# Mutating an antibody Fv against a Spiroplasma PTS EIIB protein

The target was the PTS EIIB type-3 domain-containing protein from Spiroplasma.

Target sequence: MKKICLVCSAGISTKTIVEKINNVLVQDNKEWKFEAVTVNNLNINDYDIVLLTPQVEYLKNKIIGMLPENKDIKVEVLPSNLYVKNDANSIIDFTANI

Starting Fv, numbered sequentially along each chain: VH: EVQLVESGGGLIQPGGSLRLSCAASGLSVGDNHMSWVRQAPGKGLEWVSVIMILGVPSYADSVKGRFTISRDNSKNTLYLQMNSLRAEDTAVYYCARLGNGLDSWGQGTLVTVSS VL: DIQMTQSPSSLSASVGDRVTITCQASQDVNNLLNWYQQKPGKAPKLLIYDASKLHTGVPSRFSGSGSGTDFTFTISSLQPEDIATYYCQQDLIIPFTFGQGTRLEIK

All structures and outcomes described here were computed, and none was measured experimentally.

## 1. Heavy-chain I53V + light-chain L92E

In the starting design, heavy-chain Ile53 grazed target Glu57, while light-chain Leu92 lay against target Val39 and Asn40 and made a backbone hydrogen bond to Tyr58. Scoring the pair suggested poorer binding, and it was dropped.

The mutant could not be placed reliably on the target. A carboxylate beside target Val39 may have been unfavorable, but neither mutation was tested alone.

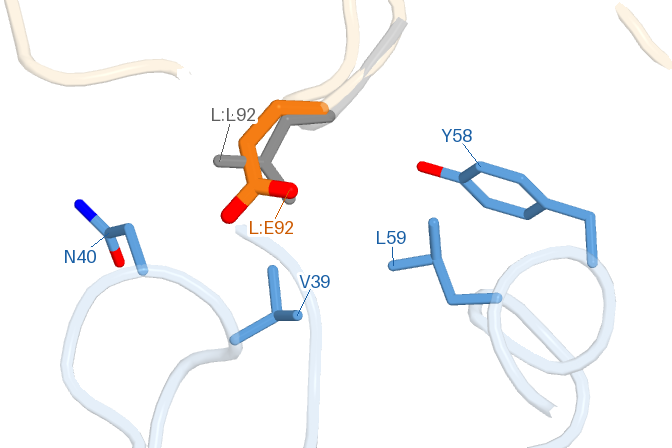
Light-chain L92E laid onto the earlier pose, with the old side chain gray, the new one orange, and target Val39, Asn40, Tyr58 and Leu59 blue. The close-ups each come from a single predicted structure, whose polar contacts are dashed; the text goes by what most predictions agree on, which may be fewer bonds.

## 2. Heavy-chain L98Y + light-chain F96S

Heavy-chain Leu98 and light-chain Phe96 both rested against target Tyr58. The mutant was flagged as probably looser than the running best and was discarded.

No dependable pose emerged. Enlarging one neighbor of that ring while making the other small and polar plausibly spoiled its pocket.

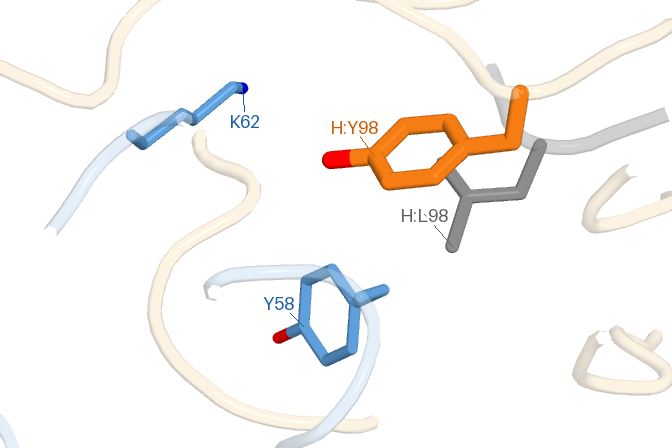
Heavy-chain L98Y with target Tyr58 and Lys62.

## 3. Heavy-chain H33V + light-chain F96P

Heavy-chain His33 contacted target Glu57 and Tyr58, sharing the latter with light-chain Phe96. The computed verdict was a loss, so the starting design stayed.

The binding mode was uncertain, though removing both rings from around target Tyr58 could have cost packing.

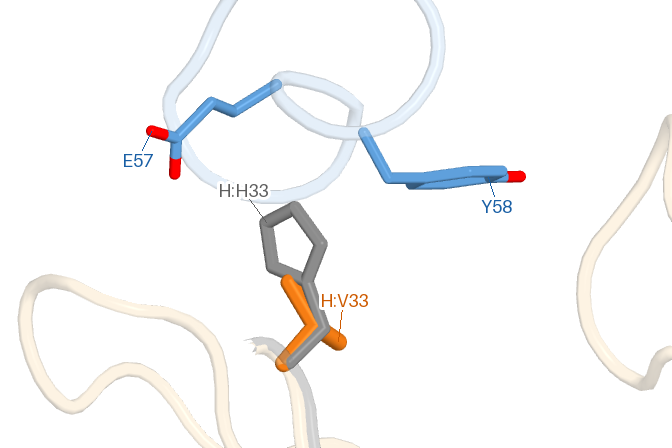
Heavy-chain H33V laid onto the earlier pose, with target Glu57 and Tyr58.

## 4. Light-chain L92I

Light-chain Leu92, beside target Val39 and Asn40, was exchanged for its isomer. Introduced into the binder, L92I gave a greatly improved predicted affinity, and this mutant became the running best.

Isoleucine kept the same packing partners and the backbone hydrogen bond to target Tyr58. Nearby, light-chain Asp28 gained a backbone hydrogen bond to target Asn40, and light-chain Ile93 reached target Ser9. Beta branching restricts the backbone, so it may have settled CDR-L3 into a better-fitting shape.

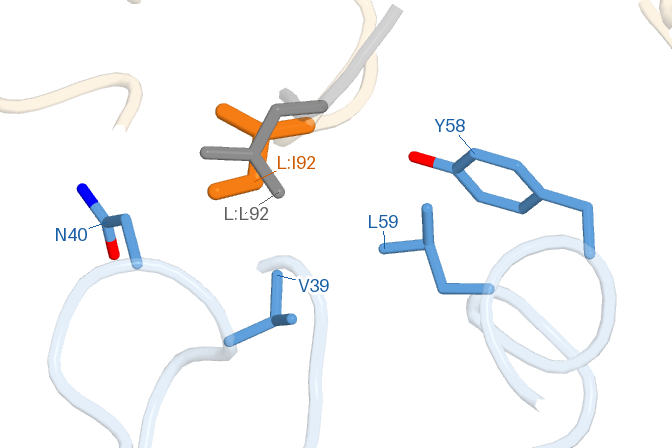
Light-chain L92I with target Val39, Asn40, Tyr58 and Leu59.

## 5. Light-chain D50S + I94V

Light-chain Asp50 formed a salt bridge with target Lys62. Light-chain Ile94 touched target Ser9 and Gln55, with a backbone hydrogen bond to the serine. Adding these mutations was expected to make binding much weaker, and they were rejected.

There was no trustworthy pose to inspect. Losing the charge partner of target Lys62 was a plausible cause, although the shorter valine may also have contributed.

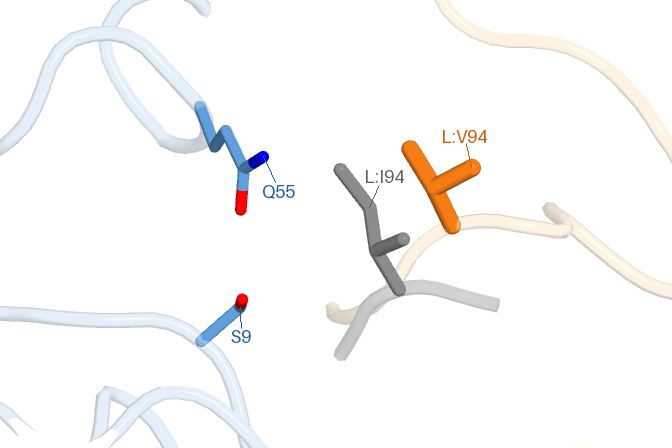
Light-chain I94V with target Ser9 and Gln55.

## 6. Heavy-chain V56Y + light-chain L32W

Heavy-chain Val56 sat against target Pro54 and Ser80, and light-chain Leu32 against target Leu59 and Lys62. Scoring suggested better binding, and both mutations joined the running best.

The tyrosine contacted target Pro54, Gln55 and Tyr83, while the tryptophan spanned target Val39, Leu59, Lys62 and Met66. Heavy-chain Met52 reached target Glu57, and heavy-chain Leu54 gained a backbone hydrogen bond to that glutamate and contact with target Val77. Broader coverage of nonpolar surface probably outweighed the loss of some light-chain contacts, including those gained in mutant 4.

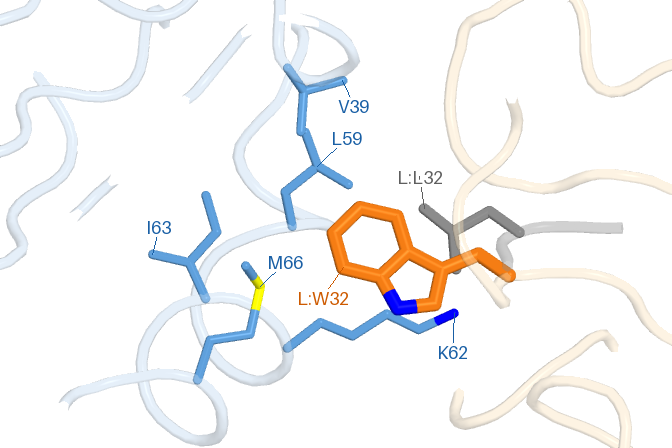
Light-chain L32W with target Val39, Leu59, Lys62, Ile63 and Met66.

## 7. Heavy-chain Y56V + light-chain W32N

Heavy-chain Tyr56 covered the patch around target Pro54, and light-chain Trp32 the one around target Leu59. This mutant was flagged as probably far looser than the running best and was set aside.

Valine retained only target Pro54, and asparagine only target Lys62. Uncovering both patches at once, with a polar amide facing one of them, likely explained the drop.

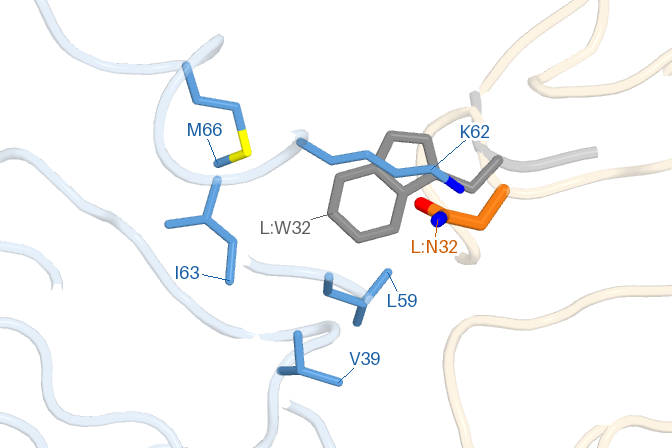
Light-chain W32N with target Val39, Leu59, Lys62, Ile63 and Met66.

## 8. Heavy-chain M52I + light-chain D91W

Heavy-chain Met52 lay along target Glu57 and Tyr58, and light-chain Asp91 was salt-bridged to target Lys62. The predicted verdict was a large loss, and neither mutation was kept.

The complex could not be modelled with confidence. Tryptophan removed a charge and may have crowded the interface, while isoleucine lacked methionine's flexible reach.

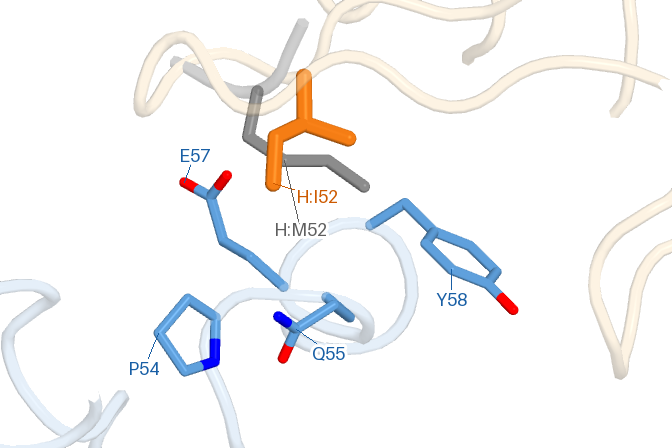
Heavy-chain M52I with target Pro54, Gln55, Glu57 and Tyr58.

## 9. Heavy-chain Y56L + light-chain F96Y

Heavy-chain Tyr56 touched target Pro54, Gln55 and Tyr83, and light-chain Phe96 touched target Tyr58. Together the mutations compromised the modelled affinity, leaving the running best in place.

Both replacements kept their partners, but light-chain Ile92 and Ile94 lost their backbone hydrogen bonds to target Tyr58. New contacts elsewhere apparently did not compensate. The added hydroxyl may have nudged CDR-L3, or leucine may have packed less fully than the ring it replaced.

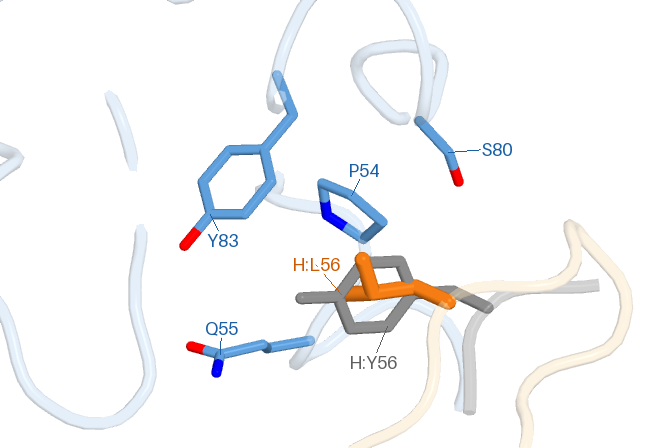
Heavy-chain Y56L with target Pro54, Gln55, Ser80 and Tyr83.

## 10. Heavy-chain M52F + L54N

Heavy-chain Met52 contacted target Glu57 and Tyr58. Heavy-chain Leu54 met target Val77 and Glu57, with a backbone hydrogen bond to the latter. Adding the pair was predicted to weaken binding, so it was dropped.

Phenylalanine touched target Gln55 and Tyr58, while asparagine hydrogen-bonded to target Glu57 and the Pro54 backbone but left Val77. Light-chain Asp91 lost its salt bridge, and light-chain Trp32 lost target Met66. The new hydrogen bonds seemingly could not repay those losses.

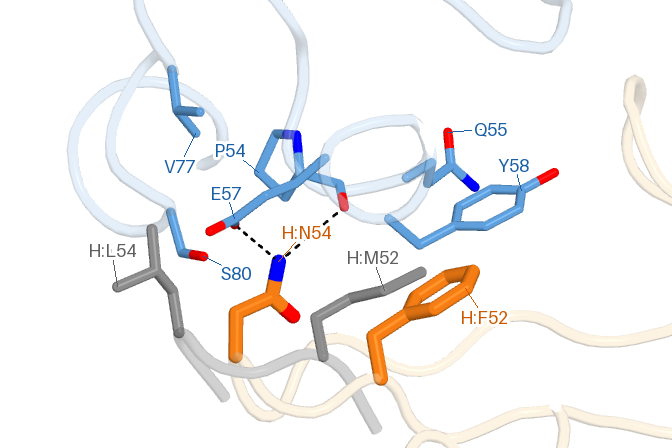
Heavy-chain M52F + L54N with target Pro54, Gln55, Glu57, Tyr58, Val77 and Ser80.

## 11. Heavy-chain Y56V + light-chain I92L

Heavy-chain Tyr56, on the target Pro54 patch, and light-chain Ile92, against target Val39 and Asn40, reverted to their starting residues. Scoring suggested much poorer binding, and the running best stood.

Valine fell short of target Tyr83. Leucine kept its position's contacts, yet light-chain Trp32 lost target Val39, and light-chain Ile94 lost its backbone hydrogen bond to target Tyr58. This fitted a loop-shaping role for light-chain Ile92, though the valine could have shared the blame.

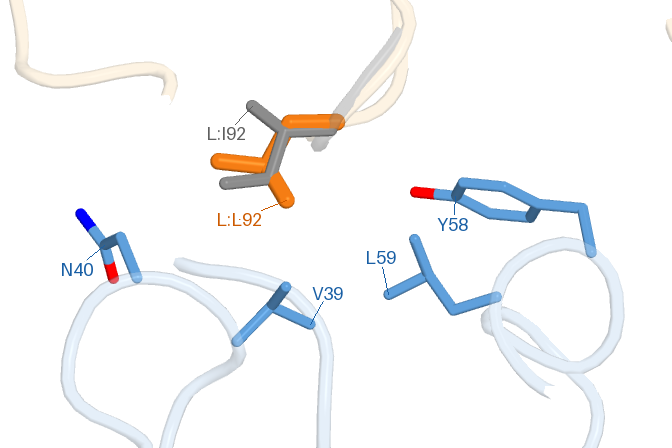
Light-chain I92L with target Val39, Asn40, Tyr58 and Leu59.

## 12. Heavy-chain L102F + light-chain N30I

Neither heavy-chain Leu102 nor light-chain Asn30 touched the target consistently. The mutant was flagged as probably tighter than the running best in the prediction, and replaced it.

Phenylalanine still made no steady contact, and isoleucine only brushed target Val39 and Asn40. The contacts did not explain this gain.

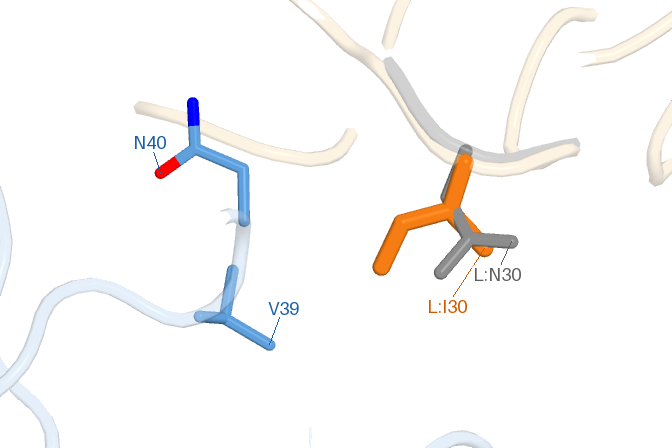
Light-chain N30I with target Val39 and Asn40.

## 13. Light-chain I93G

Light-chain Ile93 made only glancing contact with target Asn40 and Tyr58. The computed verdict was neutral, and the mutation was not adopted.

Glycine and light-chain Asp91 gained backbone hydrogen bonds to target Tyr58, while light-chain Ile94 lost its own. The isoleucine side chain at light-chain position 93 appeared largely dispensable.

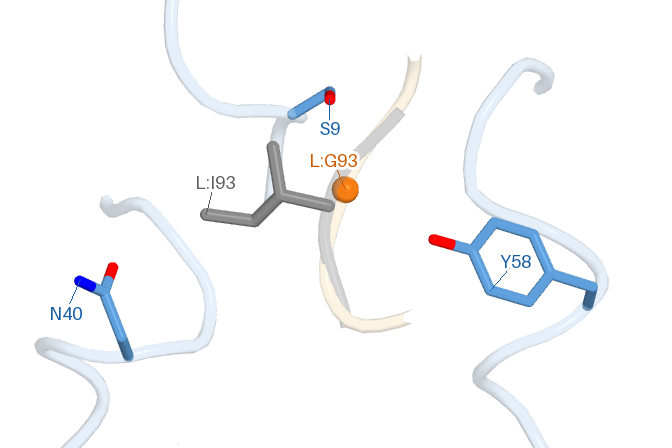
Light-chain I93G with target Ser9, Asn40 and Tyr58.

## 14. Heavy-chain L54S + light-chain W32L

Heavy-chain Leu54 leaned on target Glu57 and Val77, and light-chain Trp32 on target Val39, Leu59, Lys62 and Met66. With both mutations introduced, predicted affinity was roughly conserved, and the running best was retained.

Leucine touched only target Lys62, while serine kept the backbone hydrogen bond to target Glu57 and added another. Target Lys62 lost its salt bridge to light-chain Asp91 but gained a hydrogen bond from heavy-chain Asn100. The new polar contacts may have offset the lost packing, so the tryptophan was not essential in this setting.

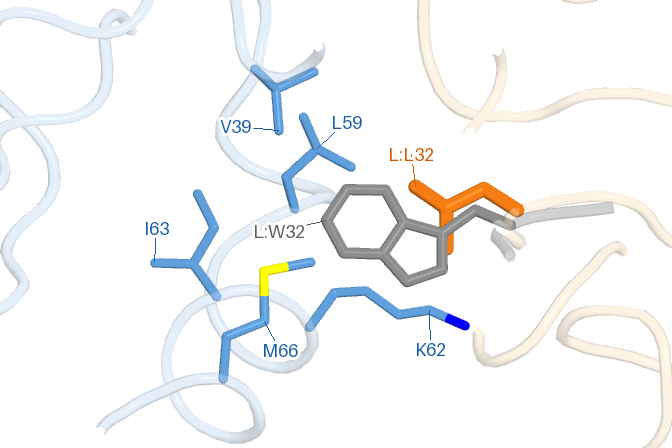
Light-chain W32L with target Val39, Leu59, Lys62, Ile63 and Met66.

## 15. Heavy-chain H33S + light-chain D91L

Heavy-chain His33 packed against target Glu57 and Tyr58, and light-chain Asp91 paired with target Lys62. Adding these mutations was expected to weaken binding greatly, and they were rejected.

Serine only skimmed target Glu57, and leucine traded the salt bridge for contact with target Tyr58. Removing the histidine ring and the charge together probably cost more than that contact returned.

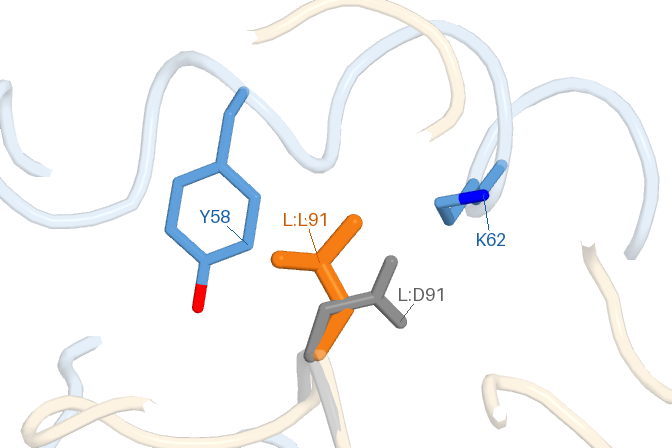
Light-chain D91L with target Tyr58 and Lys62.

## The final design

Mutant 12 was the overall best, carrying heavy-chain V56Y + L102F and light-chain N30I + L32W + L92I. It was predicted to bind far better than the start, with a confidently modelled interface.

Final sequence: VH: EVQLVESGGGLIQPGGSLRLSCAASGLSVGDNHMSWVRQAPGKGLEWVSVIMILGYPSYADSVKGRFTISRDNSKNTLYLQMNSLRAEDTAVYYCARLGNGFDSWGQGTLVTVSS VL: DIQMTQSPSSLSASVGDRVTITCQASQDVINWLNWYQQKPGKAPKLLIYDASKLHTGVPSRFSGSGSGTDFTFTISSLQPEDIATYYCQQDIIIPFTFGQGTRLEIK

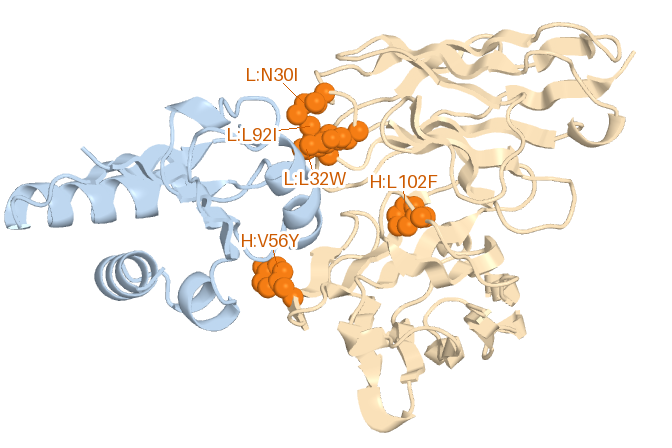
The final complex, with the target pale blue, the binder pale orange, and side chains that differ from the start as orange spheres.

## What this target wants from a binder

The predictions favored enclosing target Tyr58 with rings and nonpolar side chains: heavy-chain His33, Met52 and Leu98, and light-chain Ile94 and Phe96. Backbone hydrogen bonds from CDR-L3 supported that arrangement, and acidic light-chain Asp50 and Asp91 complemented target Lys62.

The clearest single preference was for beta-branched isoleucine over leucine at light-chain position 92, beside target Val39 and Asn40. Aromatic heavy-chain Tyr56 and light-chain Trp32 were favored as a pair, although leucine could replace the tryptophan when heavy-chain position 54 was serine. Heavy-chain Phe102 and light-chain Ile30 also helped as a pair, for unclear reasons, and light-chain position 93 tolerated glycine.

The predictions argued against reshaping the pocket around target Tyr58, removing the acids facing target Lys62, or shrinking both added interface aromatics at once. Those warnings all came from double mutants, so the share of each mutation remained unresolved.